Mutating a nanobody against a ribosomal subunit interface protein

The target, a ribosomal subunit interface protein from Flavobacteriia or one domain of it: MNIQIQAVNFNADKKLVKLIEDKIQSLTRYYDRIVGAEVYLKVQKTSEKNNKSVDLKISIPGKDPVVKKTSNTFEDALLQAISAMKNNLKRLKEKQRE

The starting nanobody: DVQLQESGGGLVQAGGSLRLSCAASGSVDDLLALGWWRQAPGKEREFVARIYTPDNPELADSVKGRFTISIDSAENTLALQMNRLKPEDTAVYYCFAFDDKEYWGQGTQVTVSS

A model of the two together, with the target as the first chain:
């Protein structure tokens, strides 16, 4: 799986990058035909709290589901994005079998 | 819903060790985060340790170097190894998990005597 991670105007540390890669890889438990993923990490200047944004795009054959989550930390935003994407992928898998 | 059950608590002398375990009703591999919080009498519940993946543990500063958090996928358990215990570690220890929401165990008592 090809994973592209972009931190907008800052440097993401190695532990955060590893966590993102591991969590995206875990999504294959719920959809086995993931081609790639794109992640944008952004600090929004509208607030000093709840301003860490994770945009997650998962590429599958025929569709590119997207989720965006914001939280106080990137780790929390990531967990929320992965939870939402897991549900999206489960729903898409069910439609595929019908 | 995920059910969590702690075990391994007890009474130990200062300087000793305990190993806590947390059994989950579903696969631990399906949970996005697992962890331990503790609550001493008269105090707020406080973070002890969290693990996002086996390679990505996070520990509170007060327990770094003494505690280790791990997942055993074969046994389907979360563990907390507690070494060089101090009386200040005395608390009820709660297992925590996150997936679609937060899940909490019932707690296990750890008492460290001087």
């Amino acid at each position: 799986m090809n994973i592209q991670i972009q931190a907008v105007n800052f440097n993401a540390d190695k532990k955060l990058v590893k966590l993102i890669e591991d969590k995206i890889q875990s999504l294959t438990r719920y959809y086995d035909r993931i081609v790639g993923a794109e992640v944008y990490l952004k600090v929004q200047k509208t607030s000093e709290k709840n301003n860490k944004s994770v945009d997650l795009k998962i590429s599958i054959p025929g569709k590119d589901p997207v989720v965006k989550k914001t939280s106080n930390t990137f780790e929390d935003a990531l967990l929320q994005a992965i939870s939402a994407m897991k549900n999206n992928l489960k729903r898409l898998k069910e439609k595929q079998r019908e | 819903d995920v059910q969590l059950q702690e075990s391994g608590g007890g009474l130990v002398q200062a300087g000793g060790s305990l190993r806590l375990s947390c059994a989950a009703s579903g696969s631990v591999d399906d949970l996005l985060a697992l962890g331990w919080w503790r609550q001493a009498p008269g105090k707020e519940r406080e973070f002890v340790a969290r693990i996002y993946t086996p390679d990505n543990p996070e520990l509170a500063d007060s327990v770094k170097g003494r505690f280790t958090i791990s997942i055993d996928s074969a046994e389907n358990t979360l563990a907390l190894q507690m070494n060089r215990l101090k009386p200040e570690d005395t608390a009820v220890y709660y297992c925590f998990a996150f997936d679609d929401k937060e899940y909490w165990g019932q707690g296990t008592q750890v008492t460290v005597s001087s």

The site is largely helical, with the target's hydrophobic Leu19, Leu79 and Ile82 lying among charged residues such as Lys23, Arg29, Glu75 and Lys86. All structures and binding outcomes here are predictions, with no experimental affinities behind them.

Each design mutates the best binder so far, called the template, and is compared with it. Mutated residues are always the nanobody's, and the residues they touch are the target's. Numbering is sequential rather than by an antibody scheme.

The first design has methionine in place of CDR1's Leu32 and leucine in place of CDR3's Phe98. Both original residues pack against Leu79, and Leu32 also meets Ile82 and Ser83 and makes a backbone hydrogen bond with Lys23. Is this a stronger or weaker binder? Weaker, by prediction, with no reliable pose. Both replacements are hydrophobic, so shape may matter here.

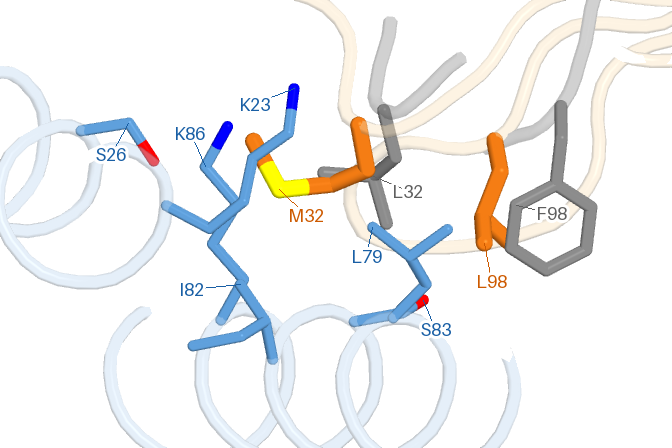
Met32 and Leu98 near the target's Lys23, Leu79 and Ile82, with old side chains gray, new ones orange and target residues blue. These views use one predicted model apiece and draw its polar contacts as dashes; some don't hold up in repeat predictions, and the text doesn't count them.

Next come lysine in place of CDR1's Leu31, which grazes Lys23, and tyrosine in place of CDR2's Thr53, which grazes Asp22 and Lys23. Does the nanobody stick better? No, predicted binding is far worse, and its placement is uncertain. Lysine may be repelled by nearby positive charges, or tyrosine may lack room.

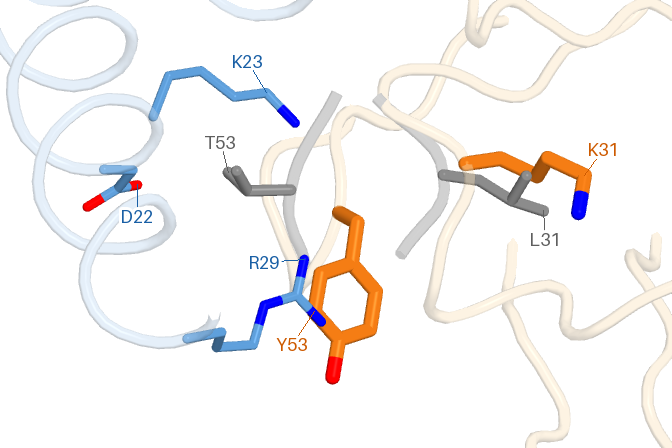
Lys31 and Tyr53 with the target's Asp22, Lys23 and Arg29.

Tyr52 in CDR2 packs against Leu19, Glu75 and Leu79 and makes a backbone hydrogen bond with Lys23. Does tryptophan in its place strengthen or weaken the complex? It greatly weakens the modelled complex, leaving no dependable pose. The double ring is probably too bulky for this spot.

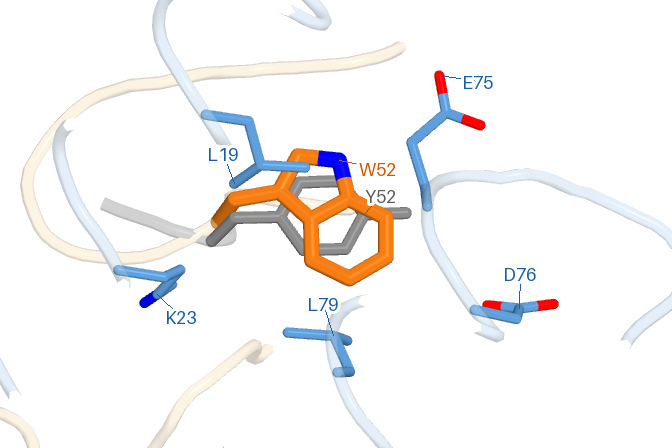
Trp52 with the target's Leu19, Lys23, Glu75 and Leu79.

Another design has glutamate in place of Leu32, beside Leu79 and Ile82, and aspartate in place of CDR2's Asn56, which rests on Leu19. Are these tolerated without loss of affinity? No, predicted affinity falls and the pose is unresolved. Both put charge against hydrophobic surface, which is likely costly.

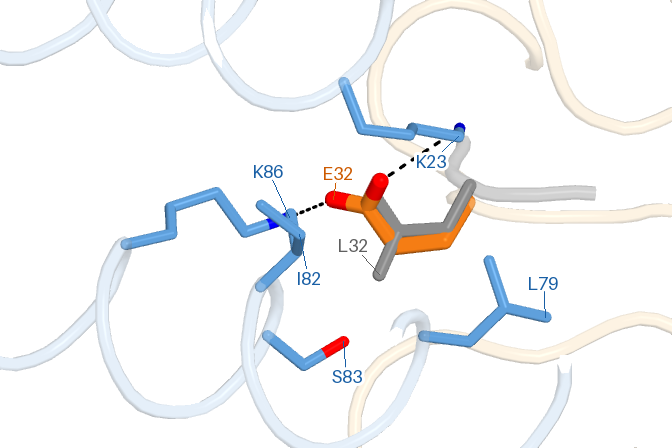
Glu32 with the target's Lys23, Leu79 and Ile82.

Glu58 in CDR2 has no lasting contact, while Asp99 in CDR3 has a salt bridge to Lys86 and a backbone hydrogen bond with Ser83. What do glutamine in place of Glu58 and glycine in place of Asp99 do to affinity? They lower it sharply in the prediction, and no clear pose emerges. Glycine cannot form the bridge and may loosen the loop.

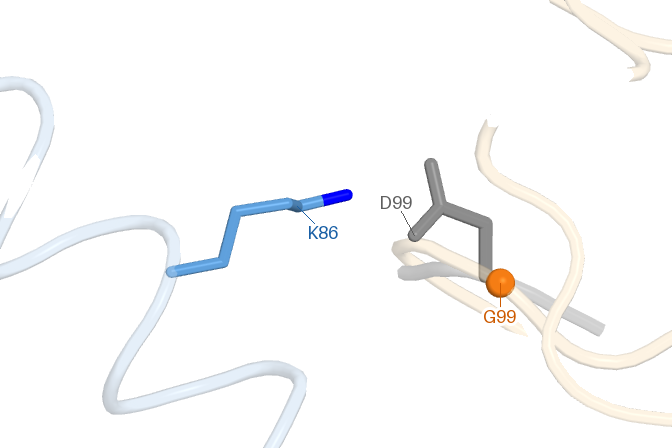
Gly99 with the target's Lys86.

Now take isoleucine in place of Leu32, on the Leu79 patch, and tryptophan in place of Asp99, the partner of Lys86. Stronger or weaker? Much weaker, as computed, without a trustworthy pose. Isoleucine's earlier branch may fit poorly, and tryptophan trades a complementary charge for bulk.

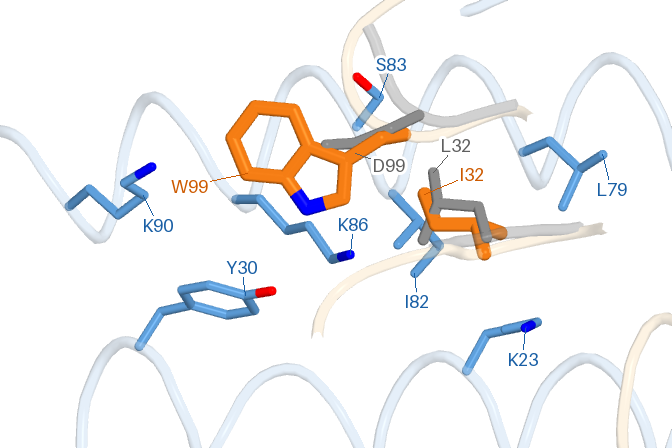
Ile32 and Trp99 with the target's Leu79, Ile82 and Lys86.

Asn56 touches only Leu19. Does tyrosine in its place make the nanobody stick better? Yes, predicted binding improves greatly, and this becomes the template. Tyr56 packs against Lys15, Leu19 and Glu75 and hydrogen bonds to Glu75. Its ring probably covers more nonpolar surface while its hydroxyl reaches the carboxylate.

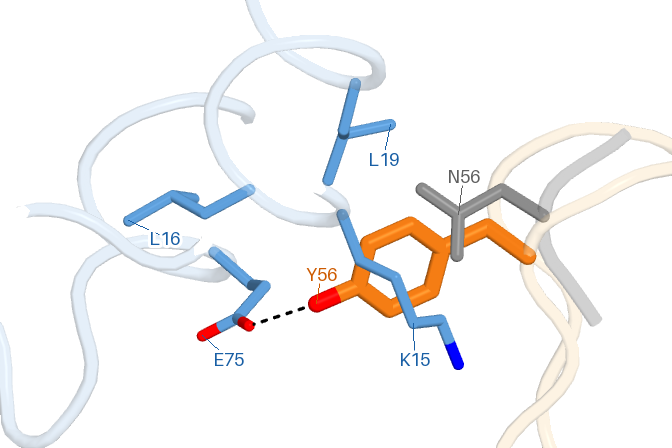
Tyr56 with the target's Lys15, Leu19 and Glu75.

Consider phenylalanine in place of Tyr56, which bonds to Glu75, and glutamate in place of Asp99, which pairs with Lys86. Do they strengthen or weaken the complex? They are predicted to weaken it greatly. Glu99 keeps aspartate's contacts, but Phe56 leaves Leu19 and Glu75 and lies against Lys15 and Lys18. The missing hydroxyl is the likelier cause, though it is not tested alone.

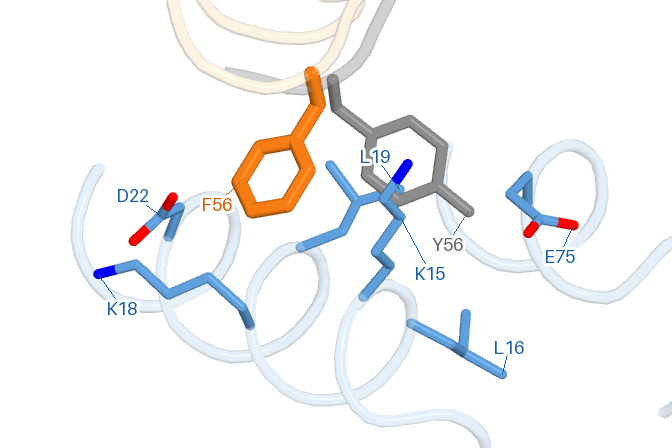
Phe56 with the target's Lys15, Lys18, Leu19 and Glu75.

The next design has glycine in place of both Asp99, Lys86's partner, and CDR3's Lys101, which has no stable contact. Is that tolerated? No, computed affinity drops. Gly99 keeps the backbone bond with Ser83 but loses the salt bridge. New bridges, from the nanobody's Asp30 and Arg50 to the target's Lys90 and Asp76 respectively, apparently do not compensate.

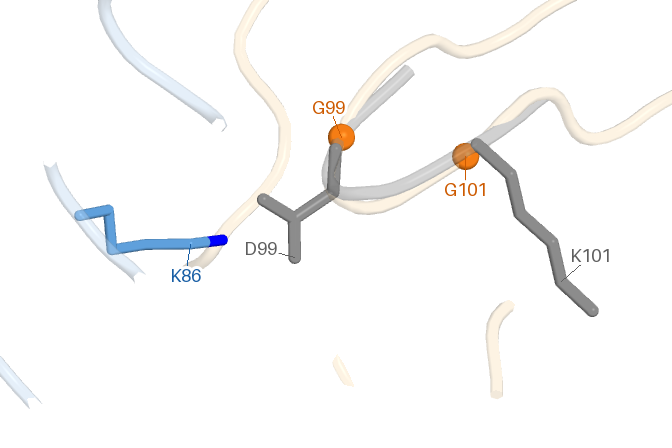
The Gly99 and Gly101 mutations, with the target's Lys86.

Asp30 in CDR1 forms a salt bridge with Arg29 and a hydrogen bond with Tyr30, while Leu31 brushes Lys23. What do asparagine in place of Asp30 and isoleucine in place of Leu31 do to affinity? They lower predicted affinity steeply. Asn30 still bonds to Tyr30 and packs against it, but the bridge goes, and Ile31 loses touch. Removing negative charge near this basic surface may contribute.

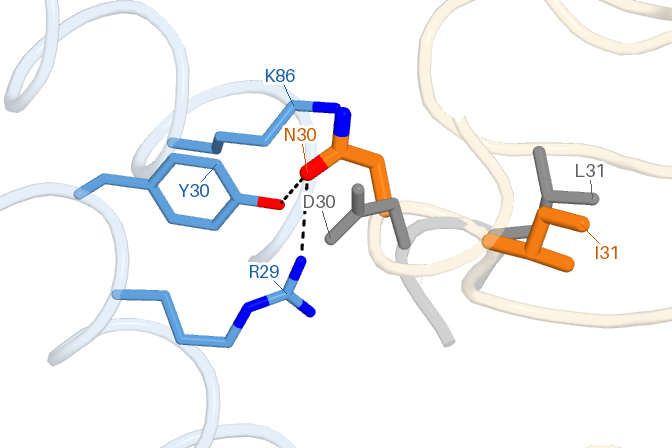
Asn30 and Ile31 with the target's Arg29, Tyr30 and Lys86.

Asp55 in CDR2 only skims Lys18. With glutamine in its place, is the binder stronger or weaker? Weaker, the model predicts. Gln55 makes no lasting contact. The nanobody's Thr53 gains hydrogen bonds with Lys23 and its Tyr56 gains one with Lys18's backbone, but its Asp30, Tyr52 and Tyr56 lose theirs with Tyr30, Lys23 and Glu75. Aspartate may help hold the loop in position.

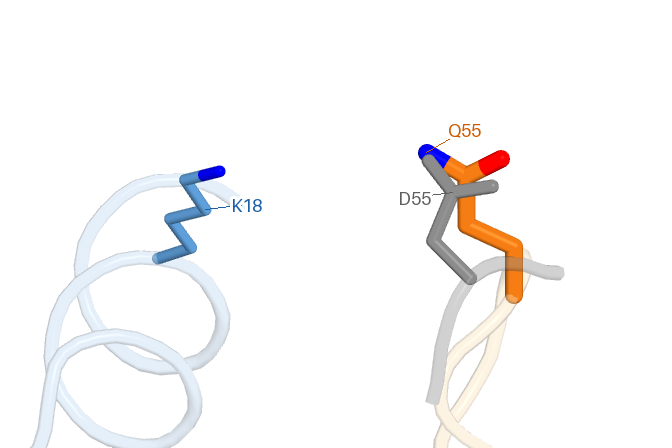
Gln55 with the target's Lys18.

Take serine in place of Asp30, which holds Arg29 and Tyr30, and leucine in place of CDR3's Asp100, which brushes Ser83. Does the nanobody stick better? No, predicted binding worsens. Ser30 merely grazes Lys86, Leu100 skims Ser83, Lys86 and Asn87, and the nanobody's Leu32 slips off Leu79. Such glancing contacts seem a poor exchange for Asp30's bonds.

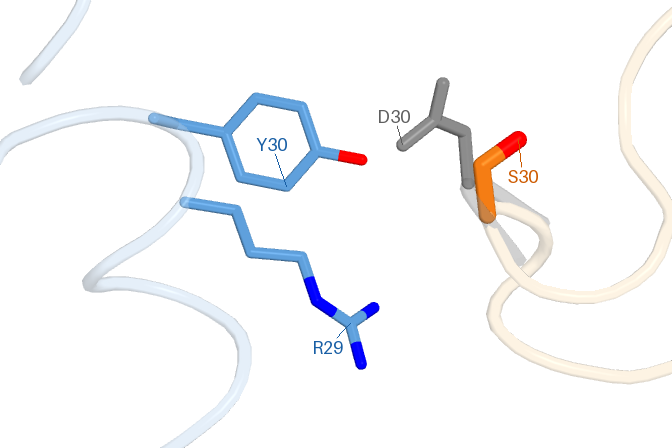
Ser30 with the target's Arg29 and Tyr30.

Tyr52 and Tyr56 both pack against Leu19 and Glu75. Do arginine in place of Tyr52 and alanine in place of Tyr56 strengthen or weaken the complex? They weaken it severely in the prediction, and no convincing pose remains. Arginine brings charge to a leucine-lined surface, and alanine offers neither ring nor hydroxyl, so either could be responsible.

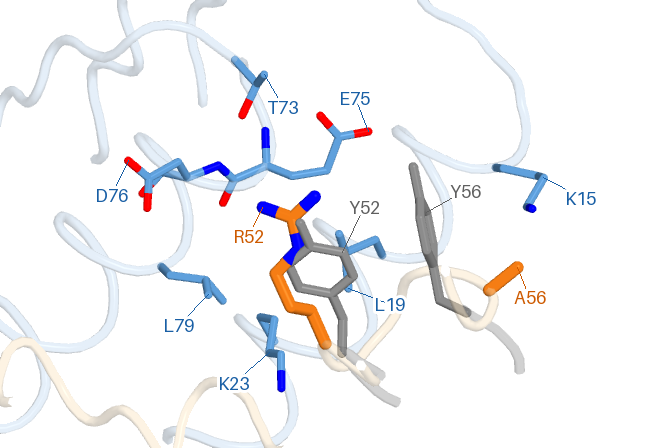
Arg52 and Ala56 overlaid on the template's pose, with the target's Leu19, Glu75 and Leu79.

Next are tryptophan in place of Tyr56, bonded to Glu75, and tyrosine in place of Phe98, which rests on Leu79 and Ser83. Are these tolerated? No, the predicted loss is large. Tyr98 keeps that packing, whereas Trp56 lies against Lys15, Lys18 and Leu19 and bonds to Asp22 instead of Glu75. Lys23's hydrogen bonding also shifts from the nanobody's Tyr52 to its Thr53, suggesting a displaced CDR2.

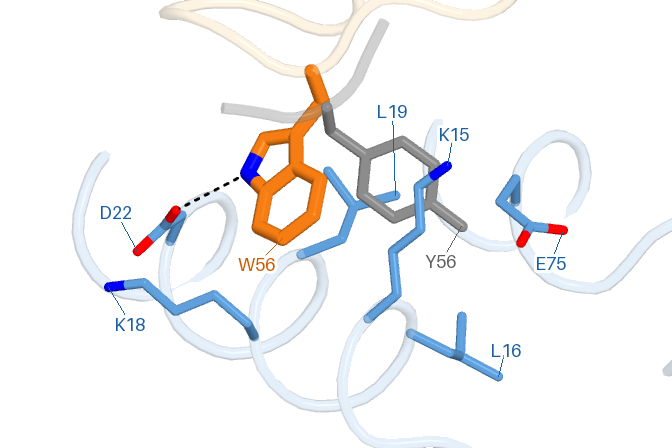
Trp56 with the target's Lys15, Leu19, Asp22 and Glu75.

Leu34 in CDR1 has no regular contact, and Tyr52 lies against Leu19, Glu75 and Leu79. What do methionine in place of Leu34 and leucine in place of Tyr52 do to affinity? They raise predicted affinity, and the template takes both. Met34 stays off the target, while Leu52 keeps all of tyrosine's contacts. The nanobody's Arg50 gains a salt bridge to Asp76 and its Asp30 packs against Tyr30, though the bridges to Arg29 and Lys86 lapse. Leucine may sit more comfortably among the target's leucines, but neither mutation can be credited alone.

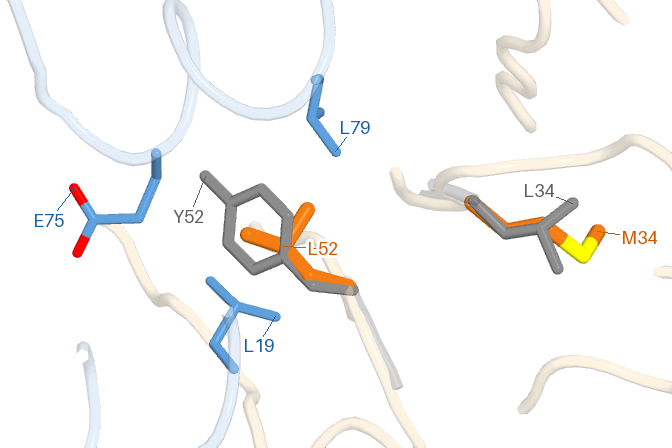
Leu52 and Met34 with the target's Leu19, Glu75 and Leu79.

In this template Glu58 lies against Glu75, like charge beside like. Does glutamine in its place give a stronger or weaker binder? Neither: the prediction is about on par, so the template stays. Gln58 removes the charge pairing but hardly touches Glu75, perhaps losing as much as it gains.

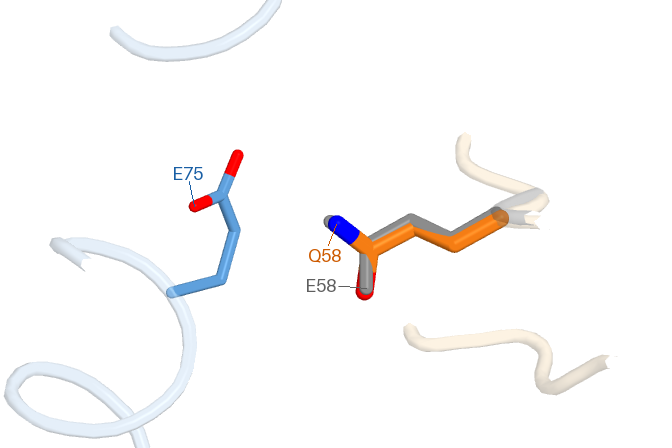
Gln58 with the target's Glu75.

Pro54 and Pro57 in CDR2 make no persistent contact. Do glutamate in place of Pro54 and isoleucine in place of Pro57 make the nanobody stick better? No, predicted binding stays roughly level, and neither is kept. The replacements also stay clear of the target, and the loop seems to manage without proline's rigidity.

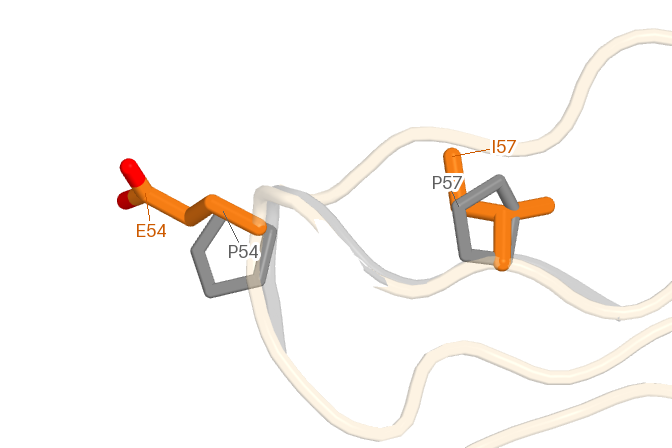
Glu54 and Ile57, with no target residue near enough to draw.

Phe98 now only brushes Leu79. Does methionine in its place strengthen or weaken the complex? It does neither in the prediction and is not adopted. Met98 brushes Leu79 too, although the nanobody's Leu32 loses Ile82 and its Asp99 loses the bond with Ser83. So light a contact may not need a ring.

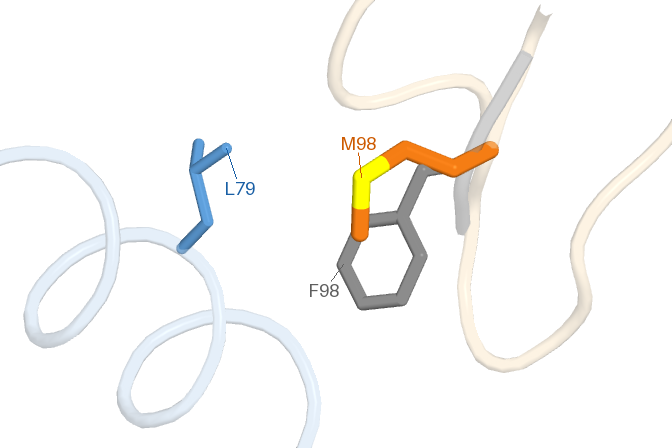
Met98 with the target's Leu79.

Now combine glutamine in place of Glu58, next to Glu75, with glycine in place of Lys101, which has no steady partner. Is the pair tolerated? Yes, predicted affinity even improves, and both are kept. Gln58 grazes Glu75 and Gly101 stays out of contact. The nanobody's Asp30 and Asp99 regain their bridges to Arg29 and Lys86, and its Phe98 packs against Ser83, though Asp30's packing on Tyr30 goes. Since Gln58 alone changes little, Gly101 seems to make the difference, at least in its company, perhaps by relaxing CDR3 or removing a positive charge.

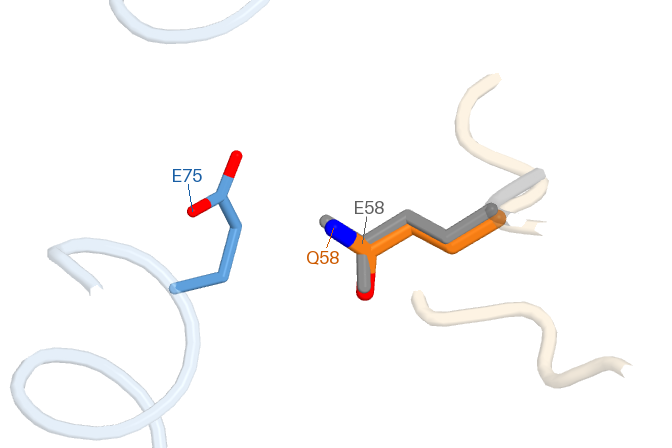
Gln58 with the target's Glu75.

That design is the best overall, carrying Met34, Leu52, Tyr56, Gln58 and Gly101. It is predicted to bind far better than the starting nanobody, with a confidently modelled interface.

Its sequence: DVQLQESGGGLVQAGGSLRLSCAASGSVDDLLAMGWWRQAPGKEREFVARILTPDYPQLADSVKGRFTISIDSAENTLALQMNRLKPEDTAVYYCFAFDDGEYWGQGTQVTVSS

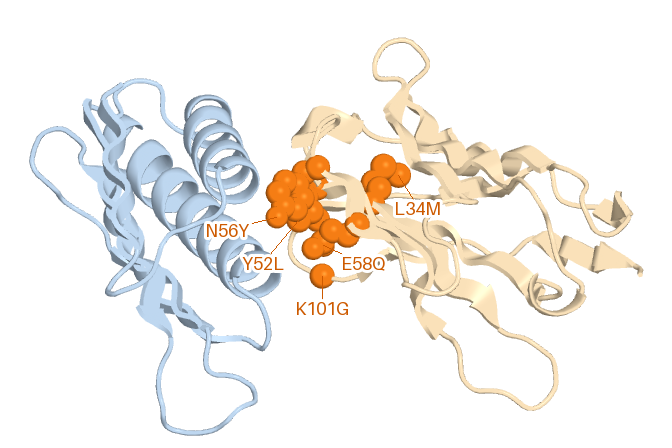
The whole final complex, with the target pale blue, the nanobody pale orange and side chains that differ from the start as orange spheres.

For this target, the predictions favor a hydrophobic center with polar bonds around it. The clearest preference is tyrosine at nanobody position 56, covering the target's Lys15 and Leu19 and bonding to Glu75. Leucine suits position 52, against Leu19 and Leu79, and position 32, against Ile82 and Ser83, and both make backbone bonds with Lys23. Position 98 accepts phenylalanine or methionine beside Leu79.

Around that center, the favored design pairs its Asp30 with the target's Arg29 and Tyr30, Arg50 with Asp76, Asp99 with Lys86 and Ser83, and Asp100 with Asn87. It keeps Asp55 and has glutamine at 58 with glycine at 101, while positions 54 and 57 look permissive.

The predictions argue against tryptophan at 52 and glutamine at 55. Less certainly, because these mutations come in pairs, they disfavor charge at 32 or 52, replacing Tyr56 even with another aromatic, and stripping the acids from 30 or 99.